The site on this DUF1364 domain-containing protein from Ralstonia mannitolilytica poses a mixed chemical problem. An exposed loop offers backbone groups for hydrogen bonding, while the nearby helices set acidic, basic and aromatic side chains close together. A binder that displaces water from such a surface has to compensate the polar groups it covers.

Target sequence: MTYRDRKLLSVIHELPCMNCGIHGMTQAAHRNEGKGMGIKTSDALVAALCVDCHRELDSGKNWLREERRDFWNRMYVKTMQQLIERGLIEVAK

Starting nanobody (VHH): EVQLVESGGGLVQAGESLRLSCAASGSISDAPIAGWYRQPPGKQREGVAAIFNNDTKKYAESVKGRFAISKANAKNTVYLQMNSLRPEDTAVYYCKVERKSGDYWGQGTQVTVSS

Co-folded model of the target and the binder:
């Protein structure tokens, strides 16, 4: 069962891009693993990236698949830190 | 491994211009994203401008129309032209280059704009 959370995705838009640090047009960039054949990636696995940085992740011509995965992972770590430190998500009581 | 060195900072009066340079110790032609951040006194570092592999440029709203980013791959250098400077532009300015192996940061150059 794949986790879905529309509230989480909407608060991602409020963050600056984790790569360029610029606000506006920030998207929820899902992890690419498991794509195809009807498989949907969990909404818990999103990185806050602007349109341009997201495009570079998806179509960077000089990068191996593993290098793109490592880039996404670095952005994901930053995204989780920002969500928690800004109080946009919190530990359930 | 790439080292980045910023230069061109200084003390200027409001309305004046400065041009920042970020010299890289190696090729930046394979760095799909390069940019400038700034850290105002007592505040967190924020993104100012970015330049992408396809020459797309992006700016923070507060600097649109005043700042212009560019790069010269032959010189391994990223530039930030800063016009119509304001006191709120006072900050340490850092360049950043995103490479396959991770991101690289310069040590920063101080820009101070007096009223």
């Amino acid at each position: 069962m794949t986790y879905r959370d529309r509230k989480l995705l909407s608060v991602i838009h409020e963050l600056p891009c984790m790569n360029c640090g610029i606000h506006g047009m920030t998207q929820a960039a899902h992890r690419n693993e498991g794509k195809g054949m009807g498989i949907k990636t969990s909404d818990a696995l999103v990185a806050a990236l602007c349109v341009d940085c997201h495009r570079e992740l998806d179509s960077g011509k000089n990068w191996l698949r593993e290098e793109r995965r490592d880039f996404w992972n670095r952005m994901y770590v930053k995204t989780m830190q920002q969500l928690i430190e800004r109080g946009l998500i919190e530990v359930a009581k | 491994e790439v080292q980045l060195v910023e230069s061109g900072g200084g003390l200027v009066q409001a309305g004046e211009s400065l041009r920042l340079s970020c010299a890289a110790s190696g090729s930046i032609s394979d760095a799909p994203i390069a940019g400038w951040y700034r850290q105002p006194p007592g505040k967190q570092r924020e993104g100012v401008a970015a330049i992408f592999n396809n020459d797309t440029k992006k700016y923070a709203e507060s600097v649109k129309g005043r700042f212009a980013i560019s790069k010269a791959n032959a010189k391994n250098t990223v530039y930030l032209q800063m016009n119509s400077l304001r006191p709120e532009d006072t900050a340490v300015y850092y360049c950043k280059v995103e490479r396959k192996s991770g991101d690289y940061w310069g040590q920063g150059t101080q820009v101070t704009v007096s009223s």

Every structure and binding outcome here comes from prediction, and none is measured. Numbering is sequential along each chain and follows no antibody scheme. Each variant is made from the template, meaning the best design so far, and compared with it. Target residues are marked as such, and all others belong to the binder.

The sequence containing proline 32 to phenylalanine is predicted to bind about as tightly as the starting template. In CDR1, Pro32 rests against target Glu56 and Trp63, and the phenyl ring extends this to target Asn19 and Phe71. Lys100 gains a backbone hydrogen bond, but Ile33 loses its packing and Lys96 loses a hydrogen bond to target Asn19. The gains and losses appear to cancel, and proline stays.

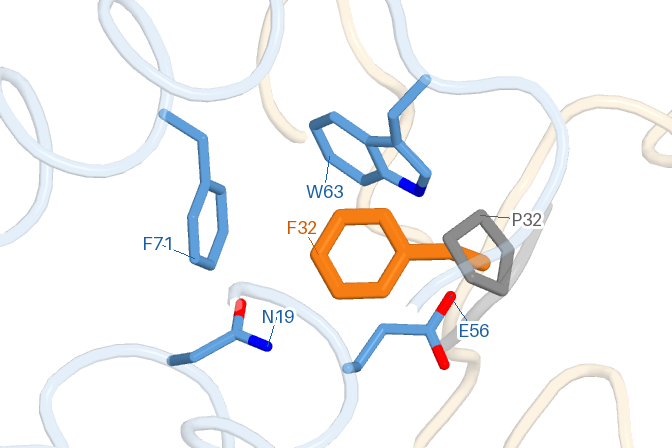
Proline 32 to phenylalanine, with the old side chain in gray, the new one in orange, and target Asn19, Glu56, Trp63 and Phe71 in blue. Throughout, dashed lines are the polar contacts of just the one model drawn; a bond that most other predictions lack is treated as absent in the text.

Prediction places lysine 96 to threonine far below the template. This CDR3 lysine hydrogen bonds to both the backbone and side chain of target Asn19, despite the like charge of target Lys78 nearby. The variant has no reliable bound arrangement, probably because threonine is too short to make those bonds.

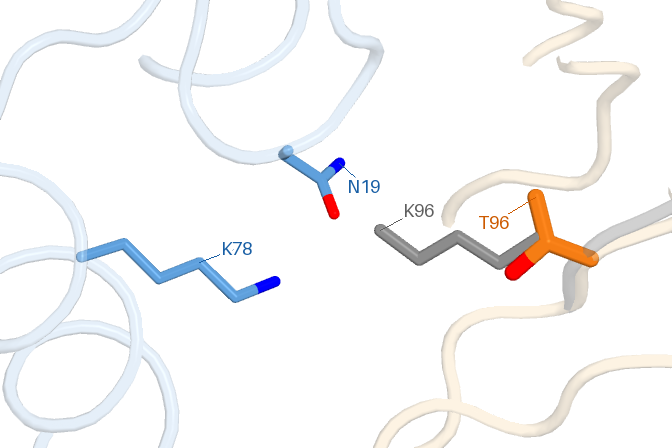
Lysine 96 to threonine, laid onto the template's pose beside target Asn19 and Lys78.

For the variant combining threonine 56 to phenylalanine with tyrosine 59 to proline, computed binding is far weaker. The original CDR2 residues only graze target Asp52 and Ile22, respectively, so their contacts do not explain why the variant cannot be placed with confidence. Proline may distort the backbone, but neither substitution is tested alone.

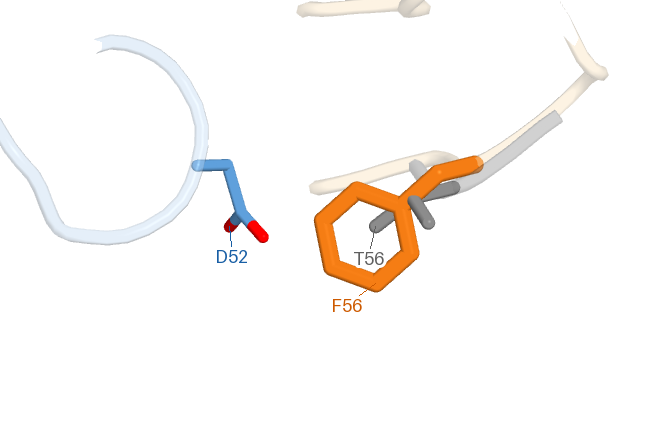
Threonine 56 to phenylalanine, laid onto the template's pose beside target Asp52.

Following glycine 102 to threonine, the modelled complex is more stable. Either residue makes only glancing contact with target Arg74, but its CDR3 neighbours now engage that arginine: Lys100 and Ser101 through backbone hydrogen bonds, and Asp103 through a salt bridge. Threonine is less flexible than glycine and may hold the loop in a suitable shape. This variant becomes the template.

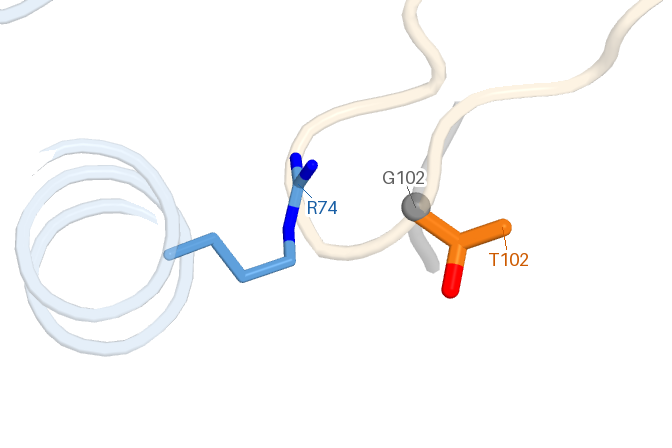
Glycine 102 to threonine, with target Arg74.

The sequence containing proline 32 to lysine and aspartate 103 to tyrosine is expected to bind far more loosely. It replaces the proline lying against target Glu56 and Trp63 and removes the acid that pairs with target Arg74 and Lys78. No convincing complex emerges. The lost salt bridges are a plausible cause, though the two effects cannot be separated here.

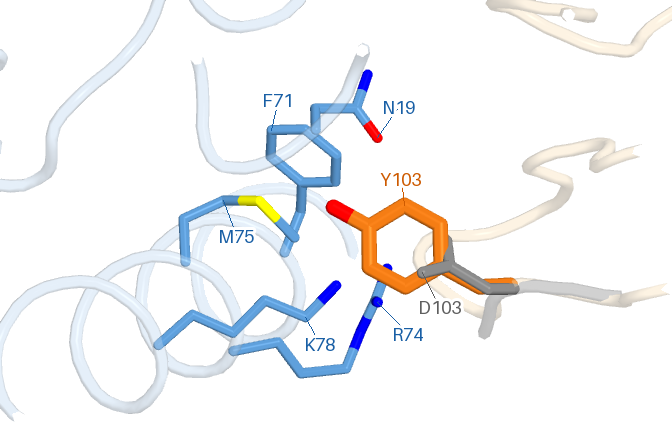
Aspartate 103 to tyrosine, laid onto the template's pose near target Phe71, Arg74 and Lys78.

Tyrosine 59 to phenylalanine with glutamate 98 to aspartate ranks far above the template in prediction. Position 59 still only brushes target Ile22, and the shorter acid in CDR3 keeps both the packing against target Phe71 and the salt bridge to target Arg74. What is new is that Ser101 meets target Asp70 and hydrogen bonds to it. CDR3 may be seated better, but neither substitution can take the credit alone. Both enter the template.

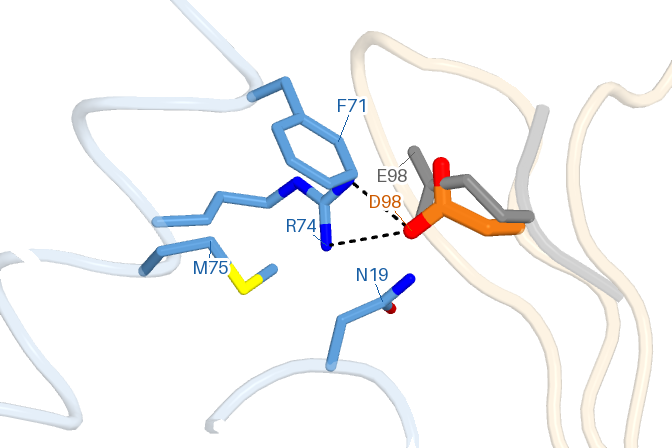
Glutamate 98 to aspartate, with target Asn19, Phe71, Arg74 and Met75.

For the aspartate 103 to phenylalanine variant, predicted binding is far weaker than the template's. The ring lies against target Phe71, Arg74 and Met75, but the salt bridges to target Arg74 and Lys78 are gone. Framework Tyr37 also loses its hold on target Gly21. Added packing apparently cannot replace a negative charge beside two basic residues.

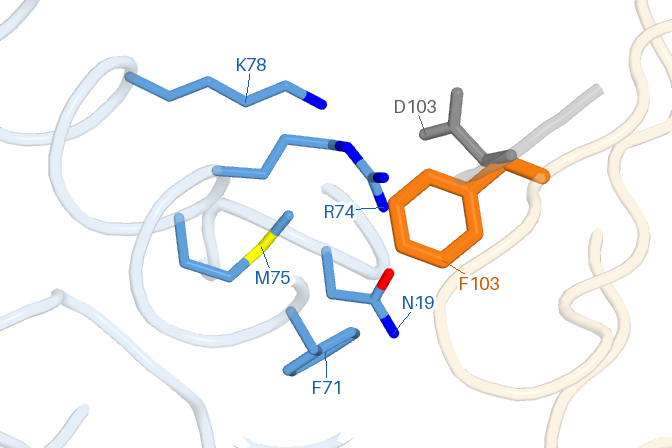
Aspartate 103 to phenylalanine, with target Phe71, Arg74, Met75 and Lys78.

Following phenylalanine 52 to tyrosine, the computed complex is less stable. Both rings cover target Asp52 and Cys53 from CDR2, yet Ile33 loses contact with target Cys53 and Asp103 loses its salt bridge to target Lys78. Accommodating the hydroxyl may shift the binder enough to disturb other contacts.

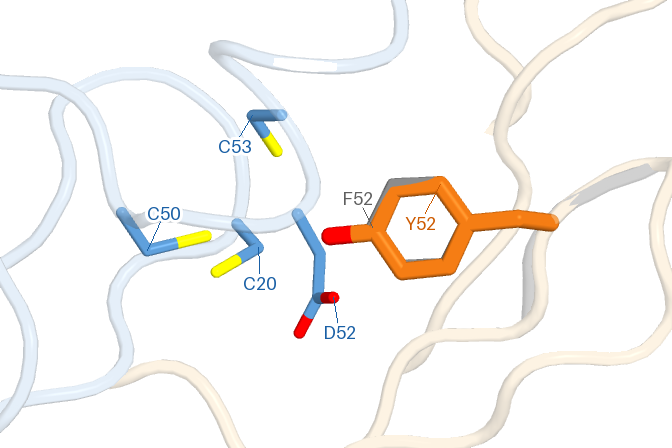
Phenylalanine 52 to tyrosine, with target Cys20, Cys50, Asp52 and Cys53.

The sequence containing alanine 50 to tryptophan is predicted to bind far more loosely. Ala50 in CDR2 lightly touches target Cys20 and Ile22, and with tryptophan there is no well-defined binding position. A residue with little contact need not have spare room around it, and the indole probably crowds the target loop.

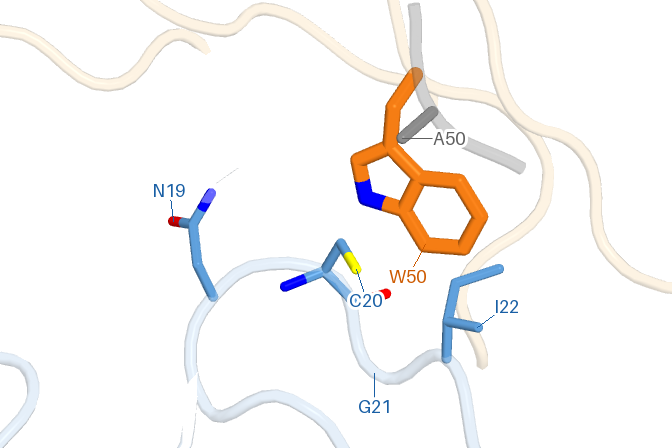
Alanine 50 to tryptophan, laid onto the template's pose beside target Asn19, Cys20, Gly21 and Ile22.

Modelling puts proline 32 to arginine below the template. Arginine keeps the contacts with target Glu56 and Trp63, adds a salt bridge to that glutamate, and hydrogen bonds to the backbone of target Lys61 and Asn62. However, Ile33 parts from target Glu56, Asp98 from target Phe71, and Lys100 from the backbone of target Asn62. The new bonds seem to be worth less than the contacts they displace.

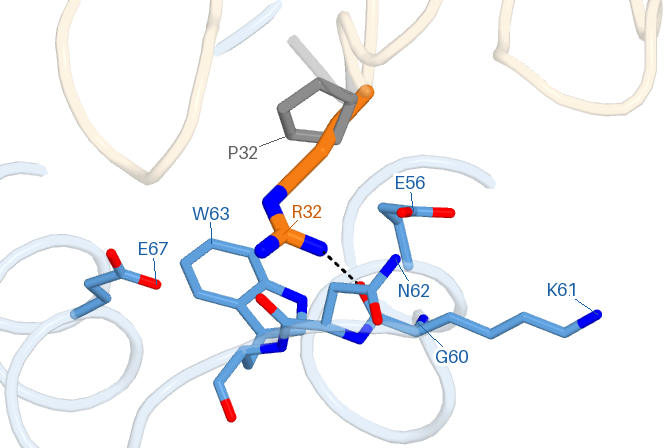
Proline 32 to arginine, with target Glu56, Lys61, Asn62 and Trp63.

For aspartate 98 to valine, the expected binding is weaker. Valine sits against target Trp63 and Phe71 but cannot keep the salt bridge to target Arg74. Lys100 also loses contacts with target Asn62, Trp63 and Arg74, which suggests that the acid helps organize CDR3 as well as pairing a charge.

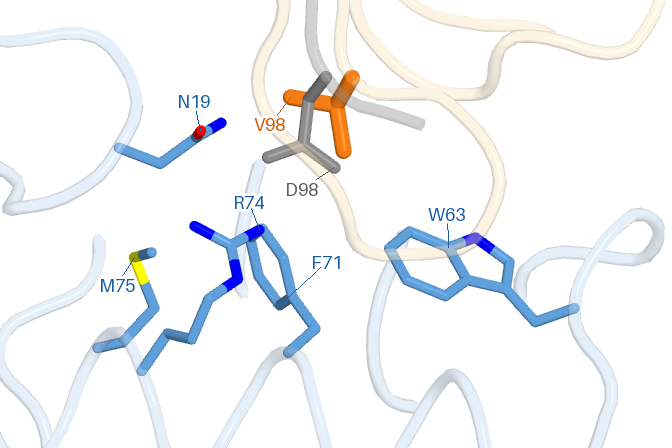
Aspartate 98 to valine, with target Trp63, Phe71 and Arg74.

Following phenylalanine 52 to glycine and lysine 58 to asparagine, the modelled complex is far less stable. CDR2 gives up both the ring covering target Asp52 and Cys53 and the lysine that touches target Cys50 and pairs with target Asp52. The variant finds no dependable placement, and either loss could be responsible.

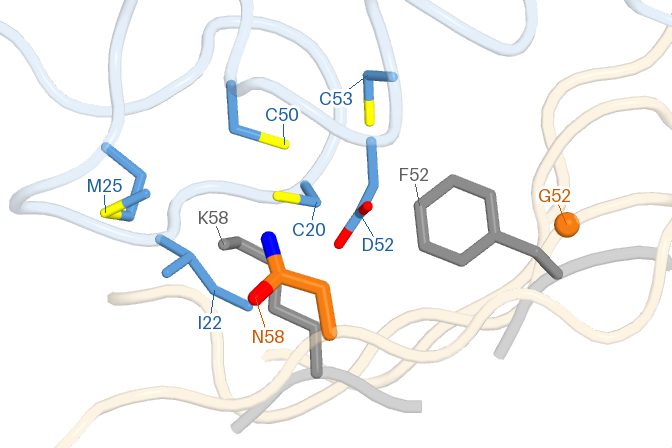
Lysine 58 to asparagine and phenylalanine 52 to glycine, with target Cys50, Asp52 and Cys53.

The sequence containing serine 101 to alanine is predicted to bind more loosely. The backbone hydrogen bond to target Arg74 survives, but removing the hydroxyl ends the contact with target Asp70. The salt bridges from Asp98 to target Arg74 and from Asp103 to target Lys78 also disappear, so this small polar side chain may steady the wider network.

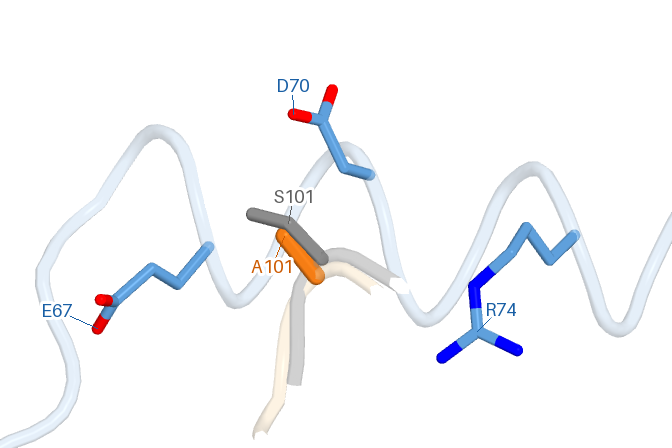
Serine 101 to alanine, with target Glu67, Asp70 and Arg74.

Computation places lysine 96 to arginine below the template. Arginine preserves the hydrogen bonds to target Asn19, but its charge lies near target Arg74 as well as Lys78. Ile33 leaves target Cys53 and Glu56, and Tyr37 loses its bond to target Gly21. Extra bulk and repulsion may both contribute.

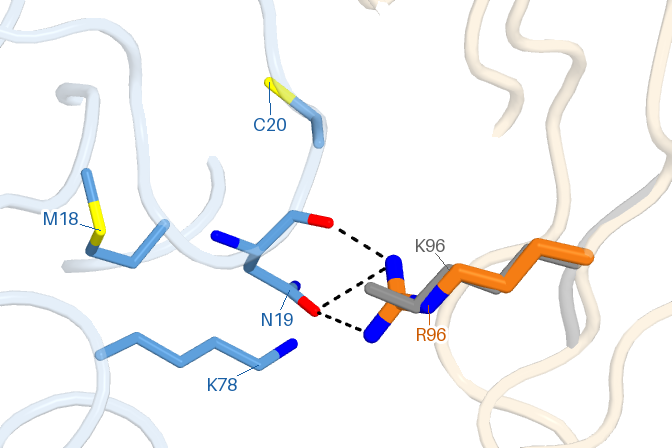
Lysine 96 to arginine, with target Met18, Asn19, Cys20 and Lys78.

For the aspartate 103 to glutamate variant, predicted binding is stronger than the template's. Both acids bridge target Arg74 and Lys78, so the contacts alone do not explain the gain. The extra methylene may let the carboxylate reach both with less strain. Glutamate joins the template.

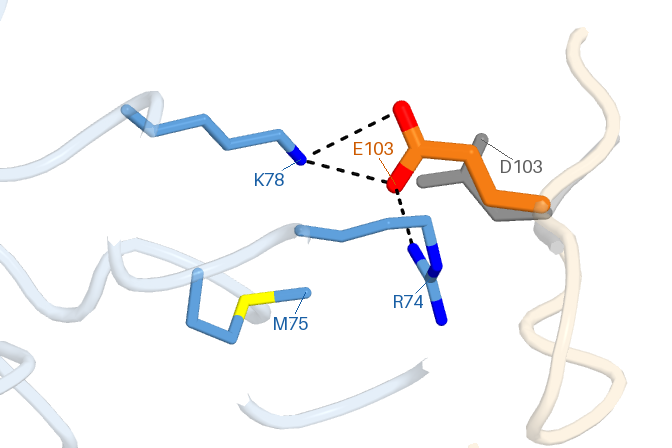
Aspartate 103 to glutamate, with target Arg74, Met75 and Lys78.

Following isoleucine 33 to leucine, the computed complex is about equally stable. This CDR1 residue trades packing against target Cys53, Glu56 and Phe71 for contact with target Cys20, whose backbone loses a hydrogen bond from Tyr37. Either aliphatic shape seems acceptable, and the template keeps isoleucine.

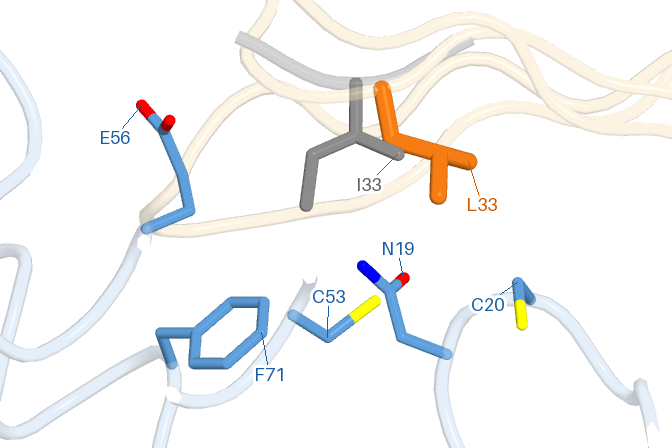
Isoleucine 33 to leucine, with target Cys20, Cys53, Glu56 and Phe71.

The sequence containing phenylalanine 52 to asparagine and lysine 58 to glycine is expected to bind far more loosely. The side chains that cover target Cys50, Asp52 and Cys53 are again replaced together, and no reliable complex results. That patch probably needs the packing, the salt bridge, or both.

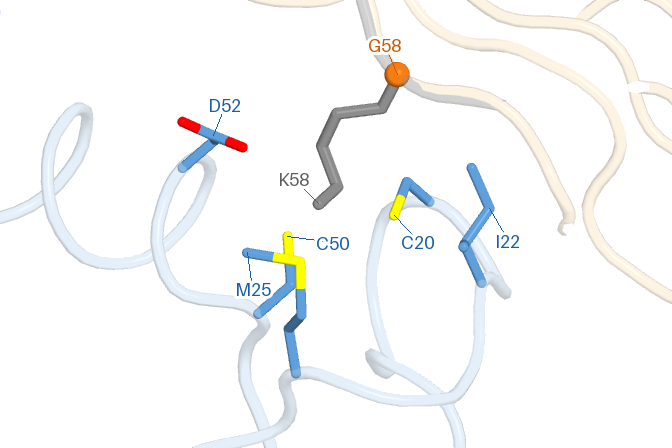
Lysine 58 to glycine, laid onto the template's pose near target Ile22, Cys50 and Asp52.

Prediction ranks threonine 56 to serine with phenylalanine 59 to isoleucine below the template. Ser56 makes no consistent contact, and position 59 still skims target Ile22. Lys58 shifts its packing from target Asp52 to Ile22, while Tyr37 loses its bond to target Cys20. Either substitution may reposition its neighbours.

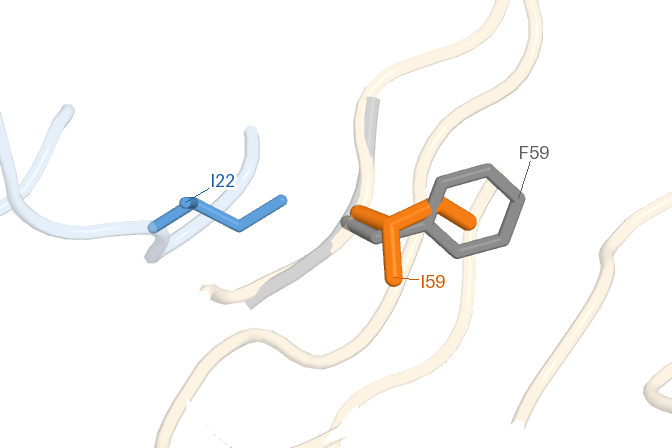
Phenylalanine 59 to isoleucine, with target Ile22.

For lysine 100 to tyrosine, modelled binding is far weaker. Tyrosine keeps the packing against target Trp63 and Glu67 and the backbone bond to target Arg74, but only leans on target Asn62, whose backbone accepts a hydrogen bond from lysine. Losing that bond and a positive charge beside target Glu67 may explain the drop.

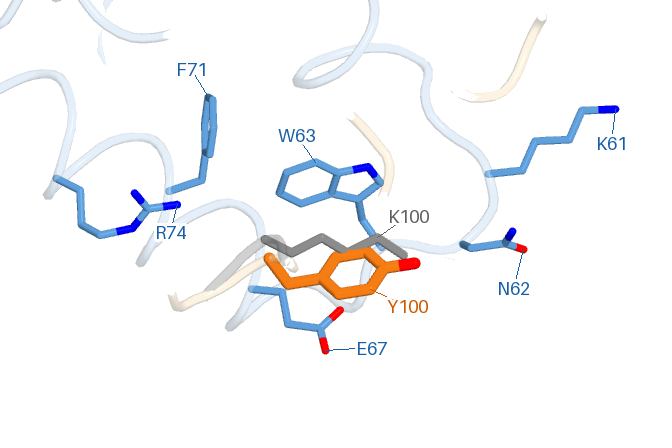
Lysine 100 to tyrosine, with target Asn62, Trp63, Glu67 and Arg74.

The best design overall carries tyrosine 59 to phenylalanine, glutamate 98 to aspartate, glycine 102 to threonine and aspartate 103 to glutamate. It is predicted to bind far better than the start, through a confidently modelled interface.

Final nanobody: EVQLVESGGGLVQAGESLRLSCAASGSISDAPIAGWYRQPPGKQREGVAAIFNNDTKKFAESVKGRFAISKANAKNTVYLQMNSLRPEDTAVYYCKVDRKSTEYWGQGTQVTVSS

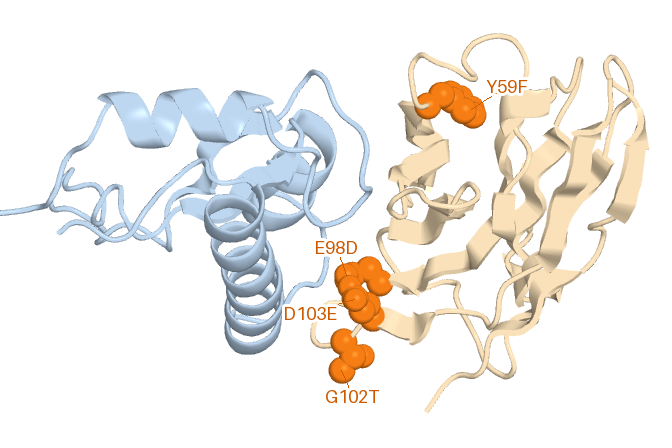
The final complex, with the target in pale blue, the binder in pale orange, and the side chains that differ from the start as orange spheres.

The predictions favor a CDR3 that complements the target's charged helix: aspartate at 98 for target Arg74, glutamate at 103 for target Arg74 and Lys78, serine at 101 for target Asp70, and threonine over glycine at 102. Lysines at 96 and 100 supply hydrogen bonds to target Asn19 and Asn62. Phe52 and Lys58 cover the patch around target Asp52, while framework Tyr37 and Gly47, never varied, hold the backbone of the target loop. CDR1 tolerates the nonpolar exchanges tried at 32 and 33, and phenylalanine at 59 is supported only together with Asp98. The predictions disfavor trading either acid for a hydrophobic side chain, replacing the CDR3 lysines, shrinking 52 and 58 together, and placing bulk at 50, tyrosine at 52 or arginine at 32.